Researcher: Our nanobody covers a patch of strand, helix and loop on the NifU N-terminal domain-containing protein of the NIF FeS cluster assembly system, from Fundidesulfovibrio.

The target sequence is: MSTRVKDSFAQLIRPVDNFNAEGVHGCTTCKKAITLQLRIVDEKVEEAGGKAEGCFYSRQCLAALISMIKGMSIYDLYPMTNADLRPHLAVVKDDYDCDVFTIGALKLALRDYEKKMAA

The starting nanobody, our first template, is: QVQLVESGGGLVQAGGSLRLSCAASGSISRPFIMGWYRQAPGKERELVAAIWSNGVTVYADSVKGRFTISRDNAKNTVYLQMNSLKPEDTAVYYCNFRSPLRGGLRGGSEEYWGKGTPVTVSS

Modeller: Every structure and binding effect here is computed, not measured. Numbering runs sequentially along each chain, without an antibody scheme. Mutated residues always belong to the nanobody, and the partners they touch belong to the target.

Researcher: In CDR1, Ile33 rests on His88 and Leu89. In CDR2, Ala50 grazes Ala90, and Val56 contacts Phe9, Gln11 and Leu12. How do isoleucine 33 to tyrosine, alanine 50 to phenylalanine and valine 56 to tyrosine change affinity?

Modeller: They probably lower it sharply. No reliable pose emerges. Three added rings may crowd the interface, though none can be blamed individually.

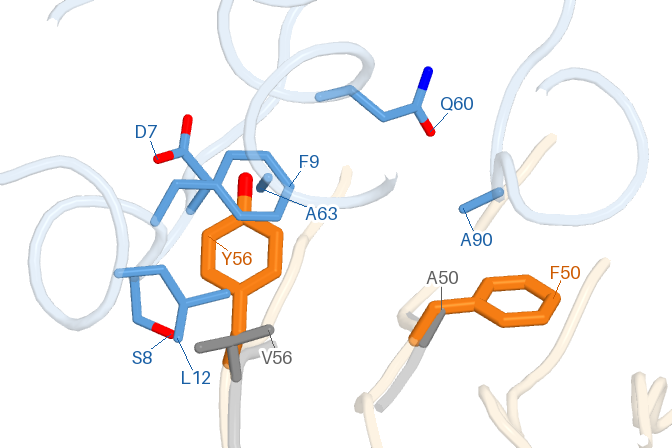
Valine 56 to tyrosine and alanine 50 to phenylalanine are overlaid on the template pose near Phe9, Leu12 and Ala90, with old side chains gray, new ones orange and target residues blue. The close-ups each come from a single predicted structure, whose polar contacts are dashed; a bond that most other predictions lack is treated as absent in the text.

Researcher: Val58 in CDR2 touches Asp7 and Phe56. In CDR3, Leu105 meets Met68 and Met80, and Ser109 meets Pro87. Would valine 58 to lysine, leucine 105 to isoleucine and serine 109 to tyrosine improve our hit?

Modeller: No, a large predicted setback, with uncertain docking. Lysine could in principle pair with Asp7, but its charge may sit poorly against Phe56.

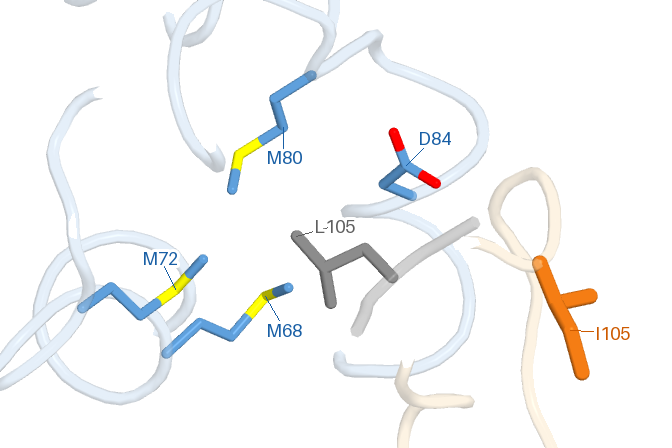
Leucine 105 to isoleucine is overlaid on the template pose near Met68 and Met80.

Researcher: Tyr59 in CDR2 forms a backbone hydrogen bond with Lys6. Arg98 in CDR3 leans on Pro87 and bonds to Leu89's backbone. Are tyrosine 59 to phenylalanine, arginine 98 to methionine and leucine 105 to glutamine, beside the target's methionines, worth keeping?

Modeller: No, predicted binding declines, and the pose is unresolved. Methionine cannot donate arginine's hydrogen bond, and glutamine is polar for such greasy neighbours; either might contribute.

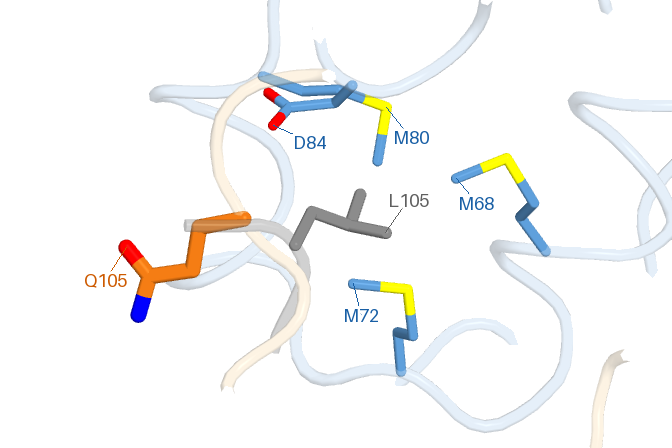
Leucine 105 to glutamine is overlaid on the template pose near Met68 and Met80.

Researcher: Pro31 in CDR1 and Ile33 both touch His88, while Trp52 in CDR2 spans Phe9, Gln60, His88 and Ala90. True or false: proline 31 to tyrosine, isoleucine 33 to asparagine and tryptophan 52 to phenylalanine would favor binding.

Modeller: False; they are predicted to disfavor it strongly. No dependable complex forms, perhaps because three supports for the target's His88 change at once.

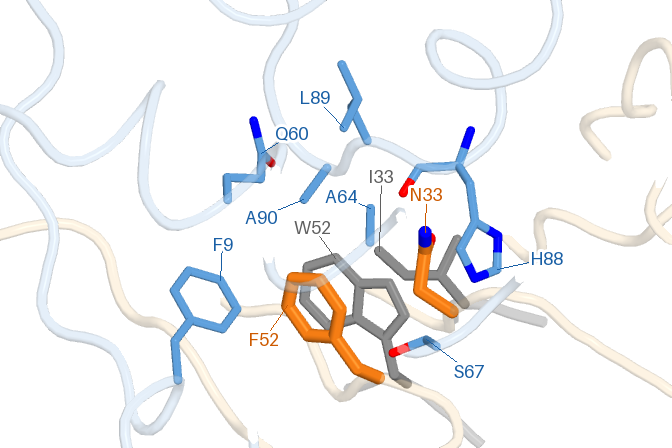
Tryptophan 52 to phenylalanine and isoleucine 33 to asparagine are overlaid on the template pose near Phe9, His88 and Leu89.

Researcher: Predict which way arginine 98 to histidine, at the Pro87 and Leu89 contact, shifts affinity.

Modeller: Downward; affinity likely drops steeply. This mutation alone leaves the pose uncertain. Arginine's reach and hydrogen-bond donors probably suit the exposed backbone there, which a shorter histidine may miss.

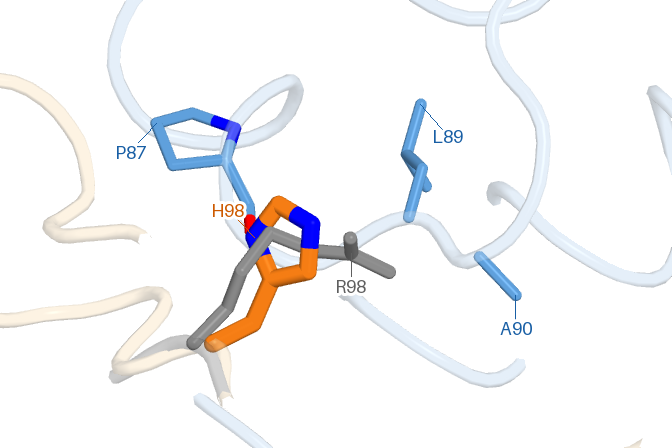
Arginine 98 to histidine is overlaid on the template pose near Pro87 and Leu89.

Researcher: Thr57 in CDR2 bonds to Ser8 through backbone and side chain. How does threonine 57 to arginine change affinity, alongside proline 31 to glutamine by His88 and arginine 98 to tryptophan by Pro87?

Modeller: The combination probably lowers it greatly. There is no trustworthy pose to interpret, but losing Arg98 could be enough.

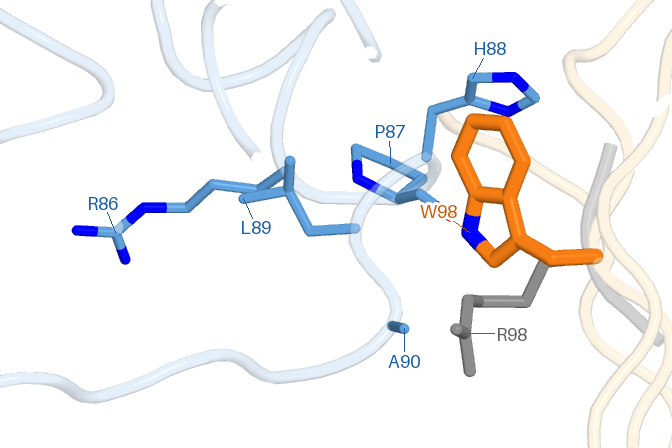
Arginine 98 to tryptophan is overlaid on the template pose near Pro87, His88 and Leu89.

Researcher: Phe32 in CDR1 only brushes His88, and Val56 lies against Phe9, Gln11 and Leu12. Would phenylalanine 32 to serine with valine 56 to proline improve on the template?

Modeller: No, it's predicted to be a lateral change. Ser32 grazes Pro87, and Pro56 keeps Phe9 and Leu12, presumably because it too is compact and nonpolar. The nanobody's Asp61 gains contact with Val5, while Thr57 loses one bond to Ser8. The template stays.

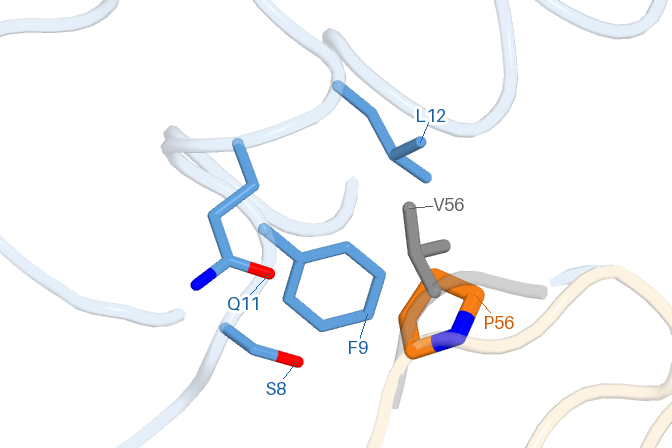
Valine 56 to proline is shown near Phe9, Gln11 and Leu12.

Researcher: Consider proline 31 to phenylalanine at the His88 contact, threonine 57 to alanine at Ser8, and valine 58 to glutamate at Asp7 and Phe56. Are they worth adopting?

Modeller: No, modelled binding declines severely, without a credible pose. Glutamate may be repelled by Asp7, and alanine lacks threonine's hydroxyl, but their effects aren't separated.

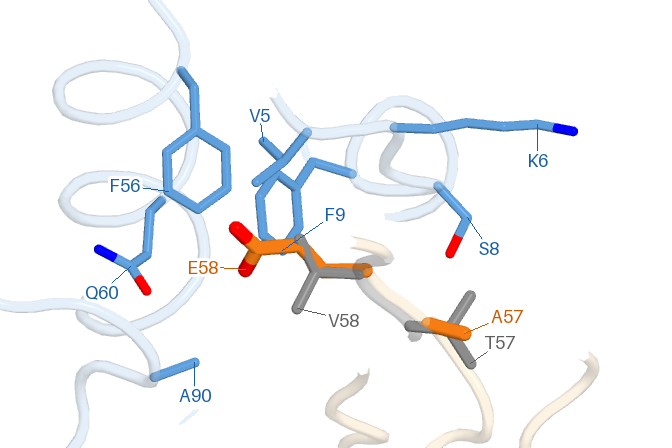
Valine 58 to glutamate and threonine 57 to alanine are overlaid on the template pose near Ser8 and Phe56.

Researcher: Asn54 in CDR2 touches Leu12 and bonds to Ser67. True or false: asparagine 54 to glutamine, valine 56 to lysine by Phe9, and arginine 98 to valine by Pro87 would favor binding.

Modeller: False; they are expected to disfavor it heavily. Docking is again unclear. Arg98 is gone, and lysine brings charge to a hydrophobic patch, both plausible costs.

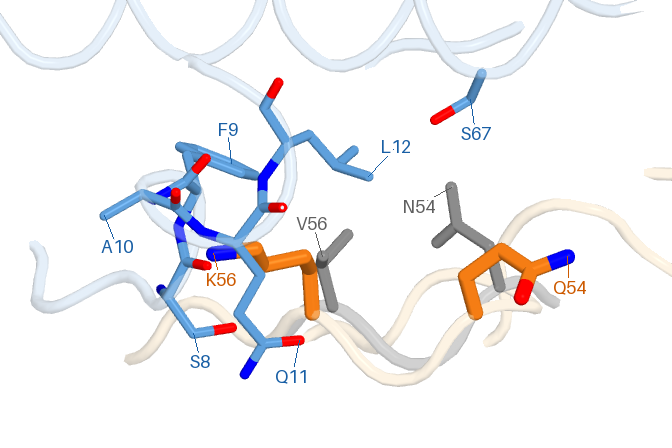
Valine 56 to lysine and asparagine 54 to glutamine are overlaid on the template pose near Phe9, Leu12 and Ser67.

Researcher: Predict the direction for valine 56 to isoleucine, against Phe9, Gln11 and Leu12, with tyrosine 59 to tryptophan, at the backbone bond to Lys6.

Modeller: Upward; affinity likely rises. Ile56 retains Phe9 and Leu12. Trp59 keeps the backbone bond and also lies against Lys6 and Asp7, while the nanobody's Pro100 reaches Met68. Fuller packing may explain the gain, though neither mutation is isolated. Both enter the template.

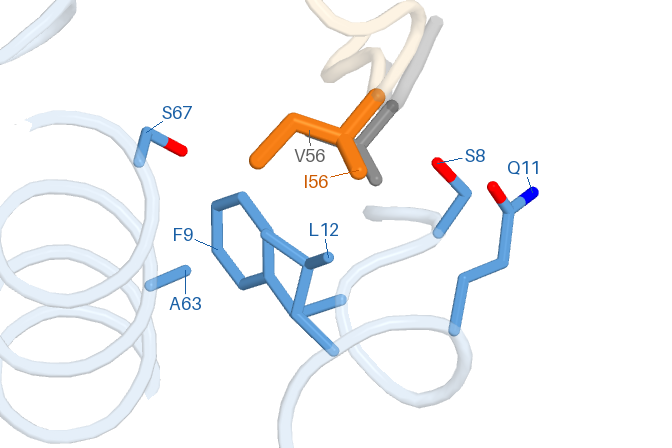
Valine 56 to isoleucine is shown near Phe9 and Leu12.

Researcher: Now Ile33 touches Leu89, Val58 meets Asp7, Phe9 and Phe56, and Trp59 covers Lys6 and Asp7. How do isoleucine 33 to serine, valine 58 to glutamine and tryptophan 59 to glutamine change affinity?

Modeller: They probably lower it. The nanobody docks differently: Ser33 and Gln59 hold no lasting contacts, and Gln58 moves to Pro87 and bonds to His88. Losing hydrophobic side chains may undermine the original placement.

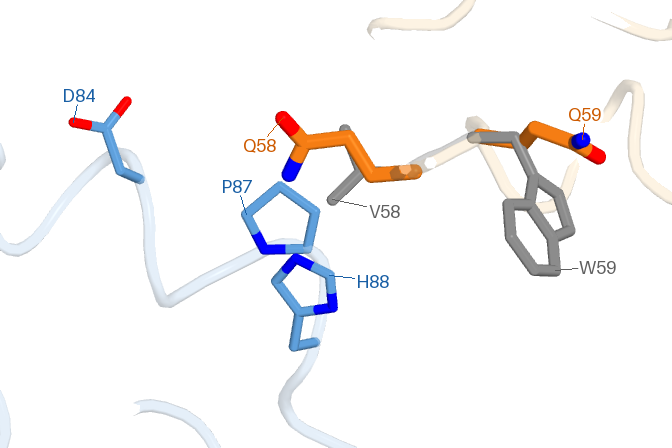
Valine 58 to glutamine and tryptophan 59 to glutamine are shown near Pro87 and His88, with the old binder overlaid on the new pose.

Researcher: Would threonine 57 to tryptophan, at the hydrogen bonds with Ser8, improve our hit?

Modeller: Yes, a predicted improvement, and it joins the template. Trp57 keeps the backbone bonds and spreads across Lys6, Asp7 and Ser8. That broad contact apparently outweighs the lost hydroxyl bond. Elsewhere on the nanobody, Val58 trades Phe9 for Val5, Trp59 leaves Asp7, and Asn54 loses its bond to Ser67.

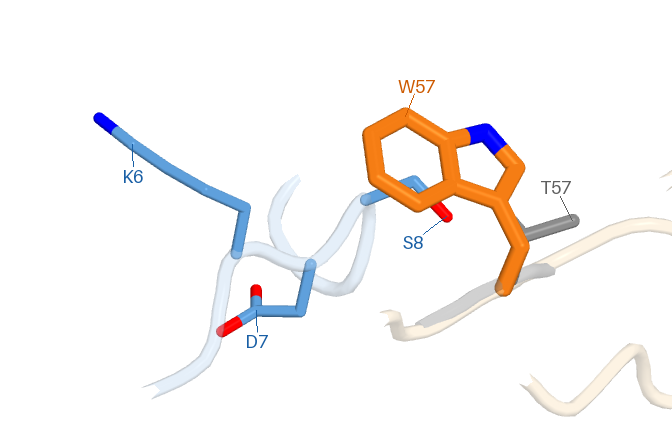
Threonine 57 to tryptophan is shown near Lys6, Asp7 and Ser8.

Researcher: Ile33 contacts His88 and Leu89, Arg98 bonds to the backbones of Pro87 and Leu89, and Leu101 in CDR3 has no regular partner. Are isoleucine 33 to tyrosine, arginine 98 to phenylalanine and leucine 101 to proline worth keeping?

Modeller: No, computed binding falls sharply, with no convincing pose. Phenylalanine cannot supply those bonds, consistent with the other Arg98 replacements.

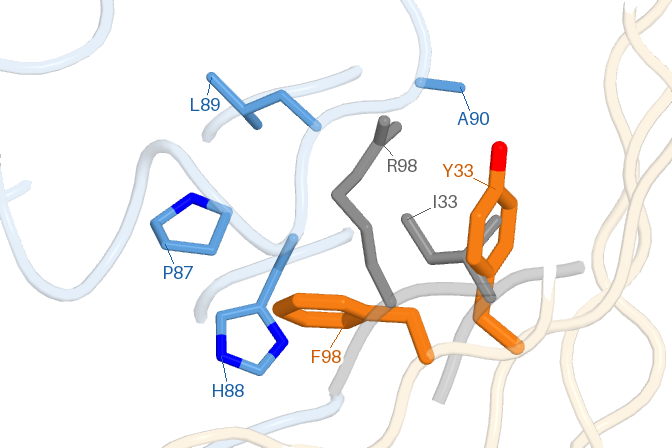
Isoleucine 33 to tyrosine and arginine 98 to phenylalanine are shown near Pro87, His88 and Leu89.

Researcher: In CDR2, Asn54 now skims Leu12 and Ser67, and Gly55 skims Ser8. Ser109 rests on Pro87. True or false: asparagine 54 to serine, glycine 55 to histidine and serine 109 to threonine would favor binding.

Modeller: False; they are predicted to disfavor it strongly. Ser54 disengages, His55 grazes Ser8 and Gln11, and Thr109 keeps Pro87. The nanobody's Pro31 and Trp52 lose His88 and Trp57 loses Lys6, though Phe32 and Ile33 gain contacts. This hardly explains so large a drop; replacing glycine may strain the CDR2 turn.

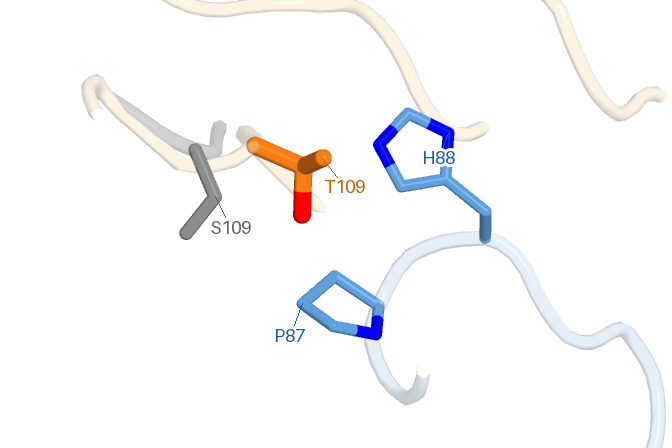
Serine 109 to threonine is shown near Pro87 and His88.

Researcher: Trp57 covers Lys6 through Ser8, Val58 meets Val5, Asp7 and Phe56, and Leu105 now lacks a stable partner. Predict the direction for tryptophan 57 to threonine, valine 58 to threonine and leucine 105 to serine.

Modeller: Downward; affinity likely drops a long way. The pose shifts. Thr57 regains its hydroxyl bond, Thr58 bonds to Lys6's backbone but leaves Val5 and Phe56, and Ser105 stays unengaged. Ile33 loses Leu89, and Arg98 its bond to Pro87. The new hydrogen bonds seem poor compensation for lost packing.

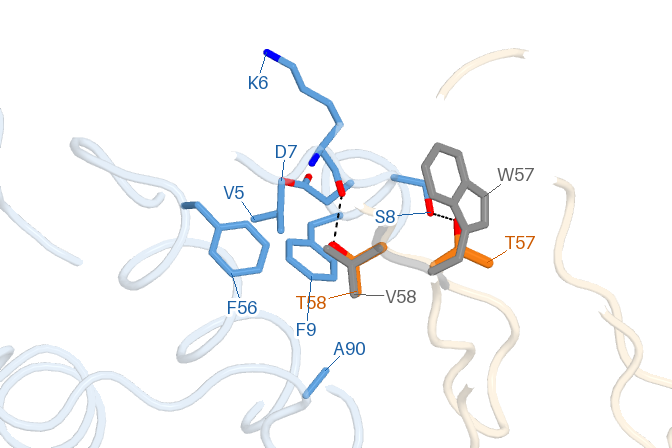
Valine 58 to threonine and tryptophan 57 to threonine are shown near Val5, Lys6, Ser8 and Phe56.

Researcher: Phe32 brushes His88, Ile33 contacts His88 and Leu89, and Trp59 has just its backbone bond to Lys6. How do phenylalanine 32 to isoleucine, isoleucine 33 to valine and tryptophan 59 to tyrosine change affinity?

Modeller: They probably raise it, and all are kept. Ile32 settles on Pro87 and His88, Val33 meets Ala90, and Tyr59 preserves the backbone bond. The nanobody's Asp61 gains a salt bridge with Lys6, although Pro31 and Trp52 stop packing against His88 and Arg98 loses its bond to Pro87. Smaller branched side chains may fit this loop better, but the credit cannot be divided.

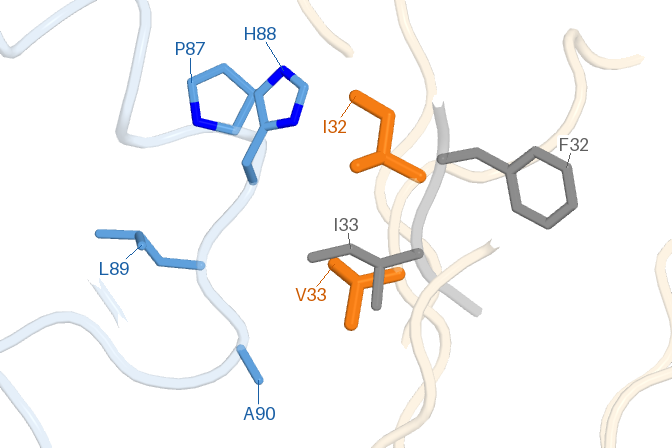
Isoleucine 33 to valine and phenylalanine 32 to isoleucine are shown near Pro87, His88 and Ala90.

Researcher: Which design comes out best overall?

Modeller: That variant, with a confidently modelled interface and far better predicted binding than the start. It differs from the start by Ile32, Val33, Ile56 and Trp57.

Its sequence is: QVQLVESGGGLVQAGGSLRLSCAASGSISRPIVMGWYRQAPGKERELVAAIWSNGIWVYADSVKGRFTISRDNAKNTVYLQMNSLKPEDTAVYYCNFRSPLRGGLRGGSEEYWGKGTPVTVSS

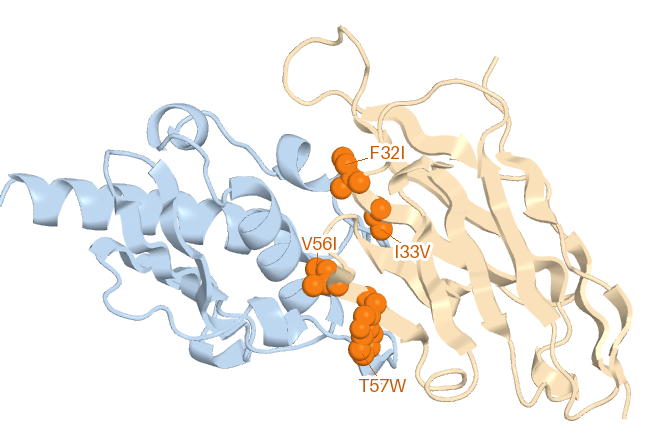
The final complex shows the target in pale blue, the binder in pale orange and side chains that differ from the start as orange spheres.

Researcher: What does this target want from a binder?

Modeller: Along the target's Arg4 to Ser8 stretch, the predictions favor backbone pairing from nanobody positions 57, 59 and 61, with tryptophan at 57, an aromatic at 59 and Asp61 beside Lys6. They favor nonpolar, aliphatic residues at 56, against Phe9 and Leu12, and at 58, against Val5 and Phe56.

At the target's loop around His88, they favor branched hydrophobic residues at 32 and 33, and Arg98 bonding to the backbone. The final model also has the nanobody's Trp52 bridging Phe9 and that loop, Asn54 bonding to Ser67, framework Tyr37 and Leu47 holding Ala90 and Val91, and Arg106 pairing with Asp84.

The clearest thing to avoid is replacing Arg98. Polar or charged residues at 58, lysine or tyrosine at 56, and tyrosine or polar residues at 33 also accompany weaker predicted binding, though only in combination with other mutations.